The target is the molybdopterin synthase catalytic subunit from Brevundimonas, an enzyme that takes part in making the molybdenum cofactor. The chemical problem is a mixed surface. Tyr52, Phe55, Val59, Trp122 and Trp133 offer oily and aromatic patches, but charges sit among them: Glu50, Glu62, Asp66 and Glu135 are negative, Arg58 and Arg118 positive. A binder has to cover the oily parts without stranding the charged ones.

Every structure and every verdict on binding here comes from structure prediction, not from an experiment.

Target sequence: MIRITQDPIDAAELLRGFCQDRLDTGAVVSFTGLTRGRTGDRTVDALTLEAYPGFTERVMEEIEADARARFDIQDALTVHRWGTIAVGEPVIFVAVAAAHRRSAFEAADFLMDHFKTRAPFWKREDGPDGRRWIEPRDQDHADLTRWAEETP

The binder is a small helical protein. Its helix 1 and helix 2, with the loop between them, face the target.

Starting binder sequence: NDKEFLLKIFEIYVEKADGFSKLSLKVRLFTFFKVEIKYFRKEGREDLVKVLEEKKKELKKAFKTKSAKEIKEYLKKFAKEDFAEELKKVQ

Predicted structure:
């Protein structure tokens, strides 16, 4: 399930709800991404994310569908925040349920690698020295090639 | 309306192109085409699908042959003089 929101994310509550009433699940893996106060030498006050409701979700849903086709998982939940997000606040929550831990870990890692590079969020850091638009790093694209080599 | 939405999204990528590497821009634009072609095919909008498939093919060729600087200039012209005009031909 994909959801985008401008509201704060309660990762603990999302995880609790995601685990509830699962009778055939052996593993749940979750990831919470936070806004950091420092990027290299630059101090960061806030992260601003632009998104396009309708399109952004469709891209993220395609990424989830790719994960479900590639890995033996039972369920996935992604909640991604957009708008202006203060330092230390959650930006993204991902959870994956599977019978076995390996599938859950690999799917969560796959989802994050692809969300970082393919999901249409335009990131801007705001700090005392101004605004900077953020690109995915070359390591982020190298991480994607790992999944391309694992042909089913 | 669907045409205005598609053009708006494409123009945002073009507007922000100077802030992206050629590789990042390619990944994002081809993800856009893949996702929207799939969506509009499900919606029965084969008229939009045809335009999107043709423009995706043209952009694939451009990304193979143009430098990072050239592709960003190409995309500005492509959005205004090609993609927008082809979308106008669809209802």
């Amino acid at each position: 399930m994909i959801r985008i929101t401008q509201d704060p994310i309660d990762a603990a509550e999302l995880l609790r709800g995601f685990c509830q009433d699962r009778l055939d699940t052996g593993a749940v893996v979750s990831f919470t991404g936070l806004t950091r106060g420092r990027t290299g030498d630059r101090t960061v006050d806030a992260l601003t994310l632009e998104a396009y409701p309708g399109f952004t979700e469709r891209v993220m849903e395609e990424i989830e569908a790719d994960a479900r086709a590639r890995f033996d998982i039972q369920d996935a939940l992604t909640v991604h925040r957009w708008g202006t997000i203060a330092v230390g606040e959650p930006v993204i929550f991902v959870a994956v349920a599977a019978a076995h831990r390996r599938s859950a870990f690999e799917a969560a890692d796959f989802l994050m690698d692809h969300f970082k590079t393919r999901a249409p969020f335009w990131k801007r850091e705001d700090g005392p020295d101004g605004r900077r638009w953020i690109e995915p790093r070359d390591q982020d694209h190298a991480d994607l090639t790992r999944w391309a080599e694992e042909t089913p | 309306n669907d045409k205005e939405f598609l053009l708006k999204i494409f123009e945002i990528y073009v507007e922000k192109a100077d802030g992206f590497s050629k590789l990042s821009l390619k990944v994002r634009l081809f993800t856009f085409f893949k996702v929207e072609i799939k969506y509009f095919r499900k919606e029965g909008r084969e008229d939009l699908v045809k335009v999107l498939e043709e423009k995706k093919k043209e952009l694939k060729k451009a990304f193979k042959t143009k430098s990072a600087k050239e592709i960003k200039e190409y995309l500005k012209k492509f959005a205004k003089e090609d993609f927008a005009e082809e979308l106008k031909k669809v209802q």

This is the first parent sequence. Each design changes the parent sequence of the moment, and replaces it only if it is predicted to bind better.

## Design 1: positions 9, 21 and 23

Q: Take p.Ile9Val, p.Ser21Thr and p.Leu23Arg together. In the parent, Ile9 on helix 1 rests against the target's Tyr52 and Phe55, the backbone of loop residue Ser21 hydrogen-bonds to Glu135, and Leu23 on helix 2 leans on His141. Do these substitutions compromise binding relative to the parent sequence?

A: No, the design is predicted to match it, and the parent stays. Val9 keeps both of its neighbors and Arg23 still lies on His141, while Thr21 only grazes Glu135. Valine is a slightly smaller oily side chain, which probably explains why the contacts at position 9 survive.

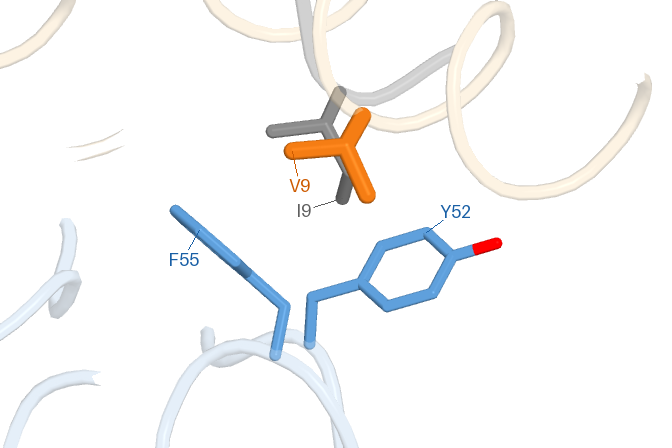
Close-up of p.Ile9Val, with the old side chain in gray, the new one in orange and the target's Tyr52 and Phe55 in blue. Here and below, any dashes link polar atoms that lie close in one sampled model; a bond that most other predictions lack is treated as absent in the text.

## Design 2: positions 23, 32 and 36

Q: Now three substitutions on helix 2: p.Leu23Ala, p.Phe32His and p.Glu36Pro. Leu23 touches His141, Phe32 sits against Phe55, and Glu36 touches Phe55 while forming a salt bridge with Arg58. What is the likely effect?

A: Likely a large loss in binding, so the parent stays. The model yields no pose reliable enough to read new contacts from. Proline is a poor fit inside a helix, so p.Glu36Pro may disturb the whole surface, but the three changes came together and none can be singled out.

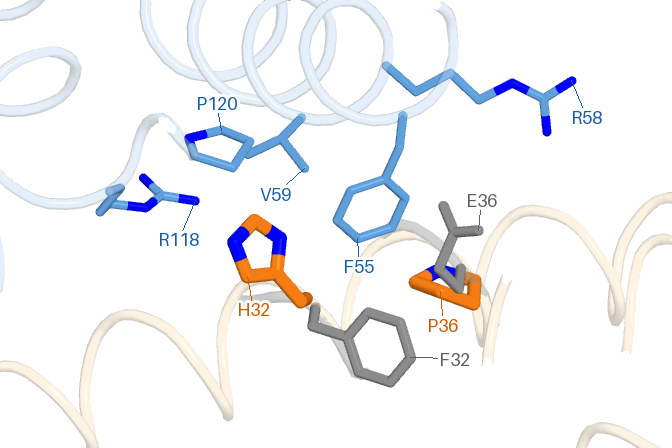
Close-up of p.Phe32His and p.Glu36Pro near the target's Phe55, Arg58, Val59, Arg118 and Pro120.

## Design 3: positions 9, 28 and 35

Q: Consider p.Ile9Lys, p.Arg28Val and p.Val35Ile. Ile9 covers Tyr52 and Phe55. On helix 2, the side chain of Arg28 hydrogen-bonds to the backbone of Ala119, and Val35 nestles among Arg58, Val59 and Glu62. Does the set raise, lower or preserve binding to the target?

A: It lowers it, by a wide margin in the prediction, and the parent stays. Again there is no trustworthy pose to inspect. One plausible cause is Lys9, which would bring a positive charge to an oily, aromatic spot, though the other two changes may share the blame.

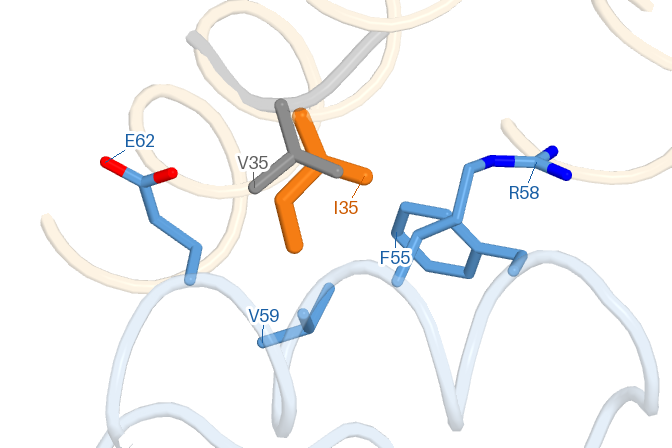
Close-up of p.Val35Ile, laid onto the parent's pose, near the target's Phe55, Arg58, Val59 and Glu62.

## Design 4: position 32

Q: Here is a single substitution, p.Phe32Arg, on helix 2. The parent's Phe32 sets its aromatic ring against the target's Phe55. How does the variant stack up against the parent sequence on binding?

A: Far behind it, by prediction, so the parent stays. No dependable pose emerges, and the new contacts are unknown. This time nothing else changed, so the loss belongs to position 32. The likely reason is that a charged side chain is a poor substitute for an oily ring facing Phe55.

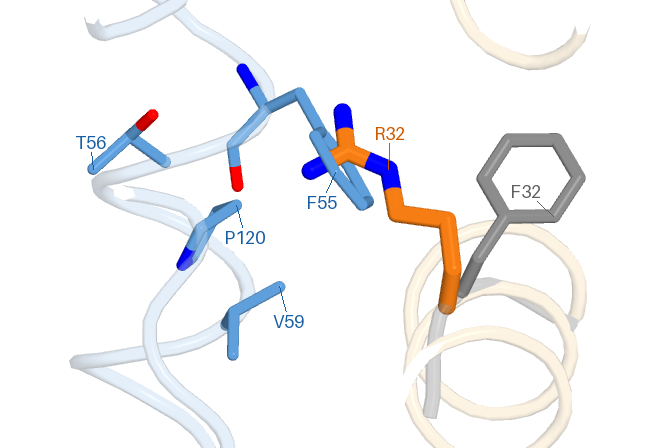
Close-up of p.Phe32Arg, laid onto the parent's pose, near the target's Phe55, Thr56, Val59 and Pro120.

## Design 5: positions 19, 23 and 28

Q: Try p.Gly19Leu, p.Leu23Met and p.Arg28Asn. Gly19, in the loop, only brushes Glu135. Leu23 touches His141, and the Arg28 side chain hydrogen-bonds to the backbone of Ala119. Do these substitutions compromise predicted binding?

A: No, the design comes out about level, and the parent stays. Leu19 now reaches Trp133, Met23 holds no steady contact, and Asn28 merely skims Thr117 and Arg118. Perhaps the new oily contact at Trp133 pays for what is lost at 23 and 28, but the prediction shows only the sum.

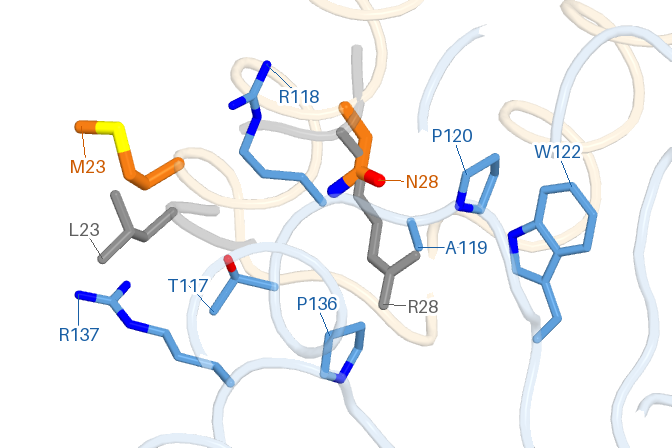
Close-up of p.Leu23Met and p.Arg28Asn near the target's Thr117, Arg118, Ala119, Pro120, Trp122, Pro136 and Arg137.

## Design 6: position 34

Q: One substitution on helix 2, and it reverses a charge: p.Lys34Glu. Lys34 lies along Glu62 and forms a salt bridge with it, but it also sits close to Arg118, another positive charge. What is the likely effect?

A: Likely a gain in binding, and p.Lys34Glu is carried forward into the parent. Glu34 forms a salt bridge with Arg118. Nearby, Val27 now rests on Thr117 and Arg118, and Ser21 gains a hydrogen bond to Glu135, while Thr31 lets go of Val59. The probable reason is charge: a repulsion beside Arg118 becomes an attraction.

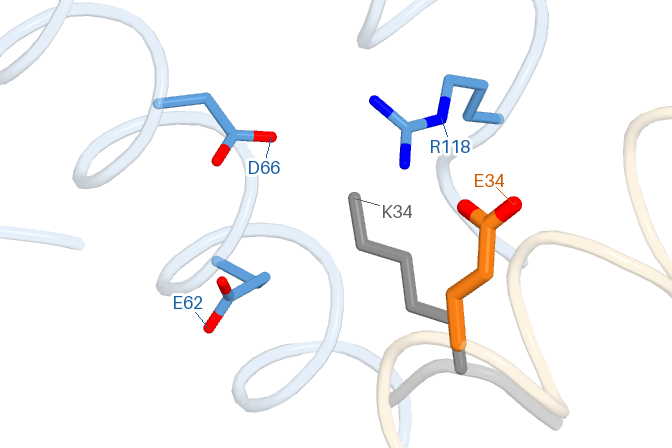
Close-up of p.Lys34Glu near the target's Glu62, Asp66 and Arg118.

## Design 7: positions 9, 19 and 20

Q: With Glu34 in place, take p.Ile9Val, p.Gly19Phe and p.Phe20Met. Ile9 covers Tyr52 and Phe55, Gly19 just brushes Glu135, and Phe20, also in the loop, lies against Trp122, Glu135 and Pro136. Does the set raise, lower or preserve binding?

A: It raises it, according to the prediction, and all three substitutions join the parent. Val9 keeps its contacts, Phe19 settles on Trp133, and Met20 only skims Trp122 and Glu135. The Arg28 side chain also picks up a hydrogen bond to the backbone of Thr117. An aromatic ring on Trp133 is an appealing explanation, but Leu19 reached that residue in a design that was merely level, so the credit stays shared.

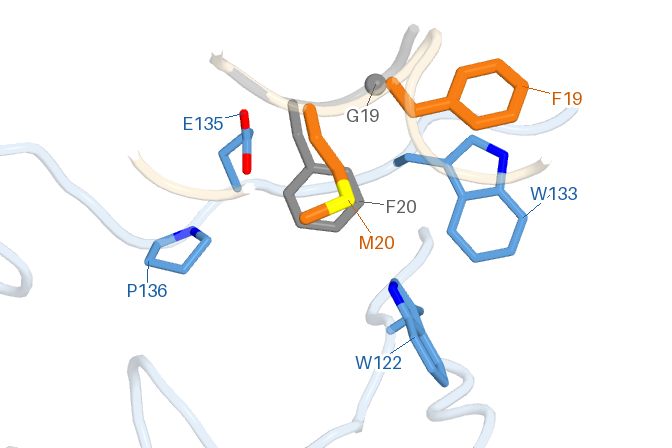
Close-up of p.Gly19Phe and p.Phe20Met near the target's Trp122, Trp133, Glu135 and Pro136.

## Design 8: positions 12, 16 and 28

Q: Next come p.Ile12Met and p.Lys16Leu on helix 1, with p.Arg28Asn on helix 2. Ile12 touches Tyr52 and Trp122. Lys16 lies on Trp122 and forms a salt bridge with Glu50. The Arg28 side chain now hydrogen-bonds to the backbone of Thr117 and Phe121 and rests on Arg118. How does this variant stack up against the parent sequence?

A: Far behind it in predicted binding, so the parent stays. Met12 keeps both contacts and Leu16 keeps Trp122, but the salt bridge to Glu50 is gone and Asn28 finds no steady partner. Leaving Glu50 without its positive partner may be part of the cost, though no single change is isolated.

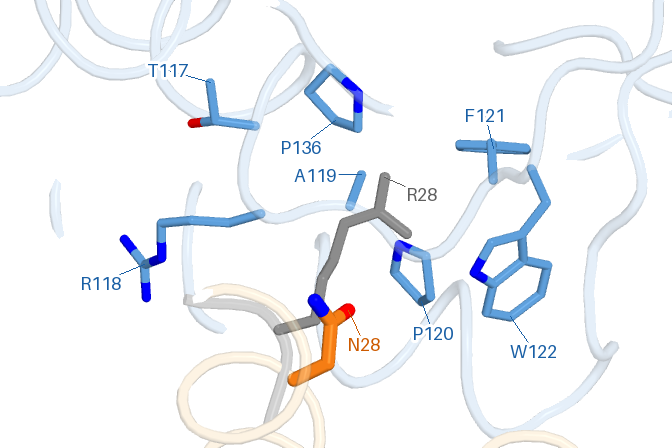
Close-up of p.Arg28Asn near the target's Thr117, Arg118, Ala119, Pro120, Phe121, Trp122 and Pro136.

## Design 9: position 24

Q: A single substitution at the start of helix 2: p.Ser24Asp. Ser24 hydrogen-bonds to the target's Glu135. Does adding a negative charge here compromise binding?

A: No, the variant is predicted to match the parent, which stays. Asp24 sits near Glu135, like charge beside like charge, and touches Pro136; Arg28 loses its hydrogen bond to Thr117. Those changes would suggest a penalty, and the contacts don't explain why none appears.

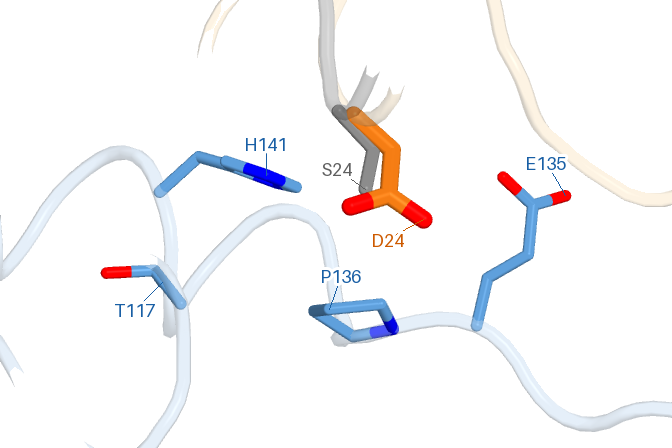
Close-up of p.Ser24Asp near the target's Thr117, Glu135, Pro136 and His141.

## Design 10: positions 28, 31 and 32

Q: Three on helix 2: p.Arg28Tyr, p.Thr31Glu and p.Phe32Met. Arg28 hydrogen-bonds to the backbone of Thr117 and Phe121 and rests on Arg118. Thr31 hydrogen-bonds to Arg118 and lies against it, and Phe32 covers Phe55. What is the likely effect?

A: Likely a large loss in binding, and the parent stays. Yet the new contacts look respectable: Tyr28 touches Thr117, Arg118 and Pro136, Glu31 forms a salt bridge with Arg118, and Met32 still reaches Phe55. Leu23 does lose His141, and Val27 loses Thr117 and Arg118. Met32 lacks the aromatic ring, which may matter, but the contacts don't account for so large a drop.

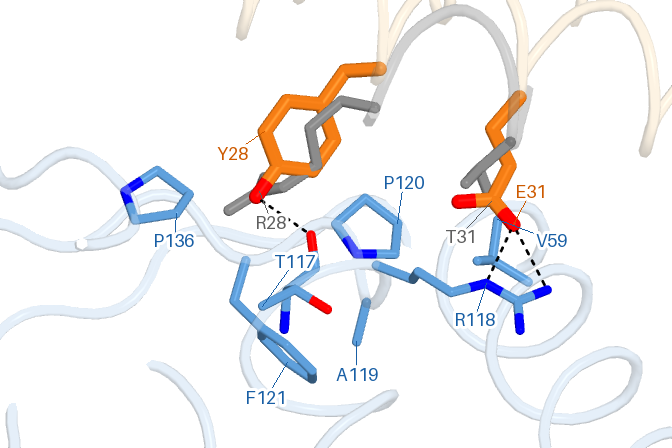
Close-up of p.Arg28Tyr and p.Thr31Glu near the target's Val59, Thr117, Arg118, Ala119, Pro120, Phe121 and Pro136.

## Design 11: position 36

Q: Now p.Glu36Leu alone, on helix 2. Glu36 touches Phe55 and Arg58 and forms a salt bridge with Arg58. Does losing that charge raise, lower or preserve binding?

A: It roughly preserves it, by prediction, and the parent stays. Leu36 keeps Phe55 but gives up Arg58, and Phe5 loses its contact with Arg58 too. The salt bridge therefore probably adds little on balance.

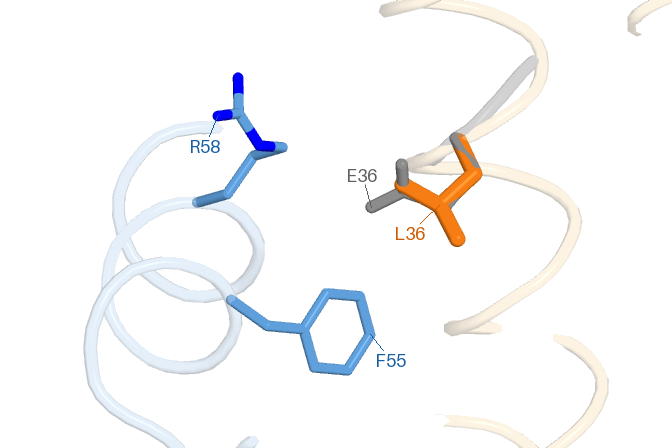
Close-up of p.Glu36Leu near the target's Phe55 and Arg58.

## Design 12: positions 5, 12 and 35

Q: Look at p.Phe5Glu and p.Ile12Val on helix 1, with p.Val35Trp on helix 2. Phe5 touches Tyr52, Phe55 and Arg58; Ile12 touches Tyr52 and Trp122; Val35 sits among Arg58, Val59 and Glu62. How does the variant compare with the parent sequence?

A: Far behind it, in the model's estimate, and the parent stays. Glu5 hydrogen-bonds to Tyr52 but abandons Phe55 and Arg58. Val12 keeps its contacts, while Trp35 holds Val59 and Glu62 only. Trading an oily ring for a charge at position 5 is a likely contributor, though the bulky Trp35 cannot be excluded.

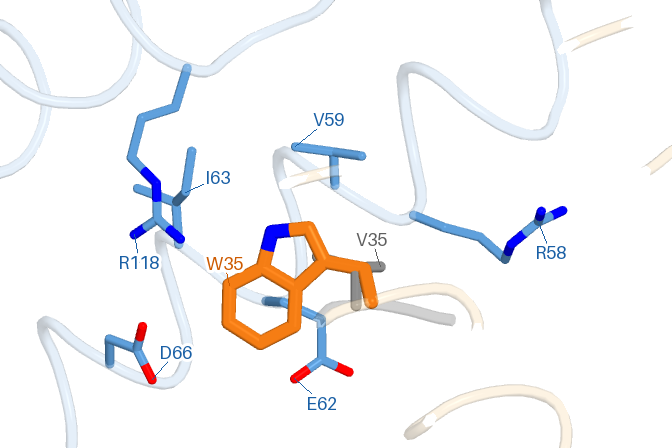
Close-up of p.Val35Trp near the target's Arg58, Val59, Glu62, Ile63, Asp66 and Arg118.

## Design 13: positions 12, 23 and 28

Q: Combine p.Ile12Ser, p.Leu23Lys and p.Arg28Phe. Ile12 touches Tyr52 and Trp122, Leu23 touches His141, and Arg28 hydrogen-bonds to the backbone of Thr117 and Phe121 while resting on Arg118. Does the set compromise binding?

A: Yes, the prediction is a plain loss, and the parent stays. Ser12 hydrogen-bonds to Tyr52 but no longer reaches Trp122. Lys23 keeps His141, and Phe28 spreads over Thr117, Arg118, Trp122 and Pro136. Elsewhere, Lys38 loses a salt bridge with Asp66. Small, polar Ser12 covers less oily surface, a reasonable suspect in a group of three.

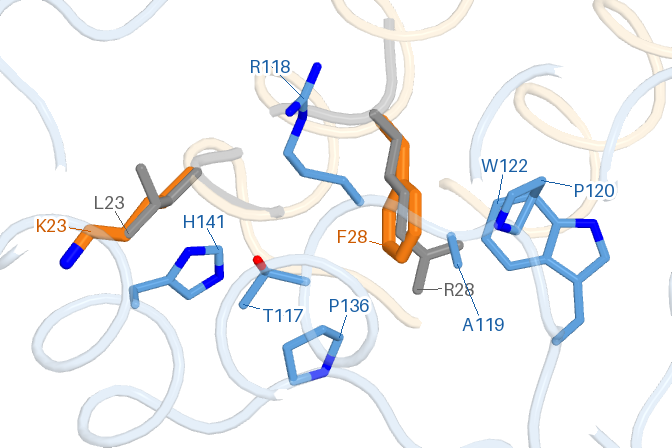
Close-up of p.Leu23Lys and p.Arg28Phe near the target's Thr117, Arg118, Ala119, Pro120, Trp122, Pro136 and His141.

## Design 14: position 28

Q: Position 28 on its own: p.Arg28Met. Arg28 offers hydrogen bonds to the backbone of Thr117 and Phe121 and contact with Arg118. What is the likely effect of removing the charge?

A: Likely no real change in binding, and the parent stays. Met28 turns to Pro120 and Trp122, and Ser24 gains a hydrogen bond to His141. Oily contact seems to make up for the lost polar ones.

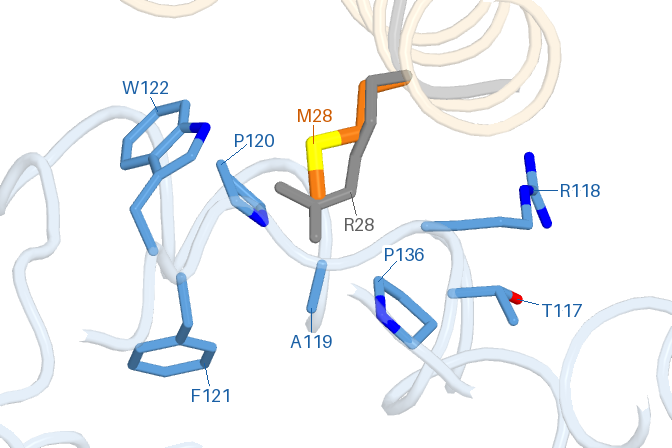
Close-up of p.Arg28Met near the target's Thr117, Arg118, Ala119, Pro120, Phe121, Trp122 and Pro136.

## Design 15: position 36

Q: Back to helix 2 for p.Glu36Ser. Glu36 touches Phe55 and Arg58 and holds its salt bridge with Arg58. Does this small, uncharged side chain raise, lower or preserve binding?

A: It is predicted to preserve it, more or less, and the parent stays. Ser36 scarcely meets Phe55, and Thr31 gains contact with Val59. As with Leu36, the lost salt bridge seems to cost little.

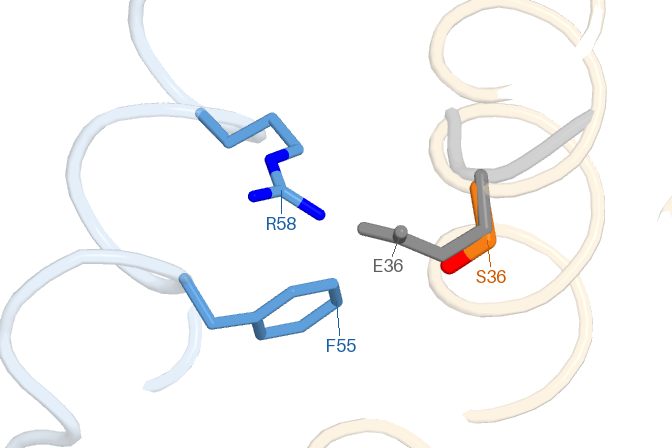
Close-up of p.Glu36Ser near the target's Phe55 and Arg58.

## The best design

The overall best is the parent set by Design 7, carrying p.Ile9Val, p.Gly19Phe, p.Phe20Met and p.Lys34Glu. It is predicted to bind far better than the starting binder.

Final binder sequence: NDKEFLLKVFEIYVEKADFMSKLSLKVRLFTFFEVEIKYFRKEGREDLVKVLEEKKKELKKAFKTKSAKEIKEYLKKFAKEDFAEELKKVQ

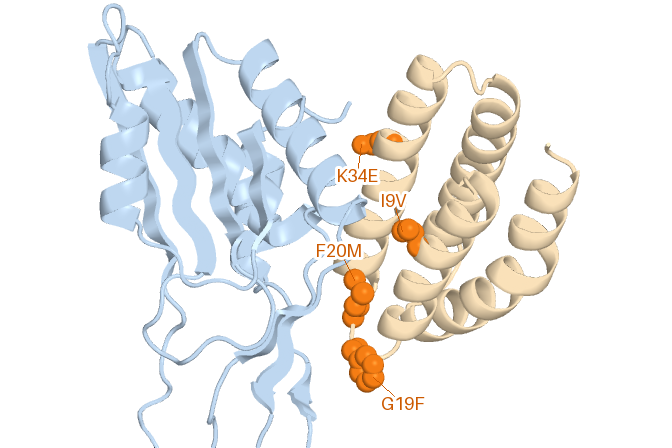
The whole final complex, with the target in pale blue, the binder in pale orange and the side chains that differ from the start as orange spheres.

## What this target wants from a binder

The predictions favor an oily core facing Tyr52, Phe55 and Trp122. Position 32 has the clearest case for an aromatic side chain: arginine alone is predicted to cost a great deal, and histidine and methionine appear only in groups that fall far behind. Position 9 accepts isoleucine or valine, while lysine occurs only in a failing group. Phenylalanine at 5 and isoleucine at 12 look worth keeping, with less certainty, because their replacements were always tested in company.

Charge should answer charge. Glutamate at 34, facing Arg118, is the best-supported gain because it was tested alone. Lysine at 16, facing Glu50, is a sensible choice but not an isolated one. In the loop, phenylalanine at 19 can cover Trp133, though its share of the gain is unknown.

Other positions look forgiving. Position 36 tolerates leucine or serine, 28 tolerates methionine, and 24 tolerates aspartate, so these may be places to adjust other properties. What the predictions advise against most clearly is a positive charge at 32. Charged side chains at 5 or 9 and proline at 36 also look risky, though each was seen only alongside other changes.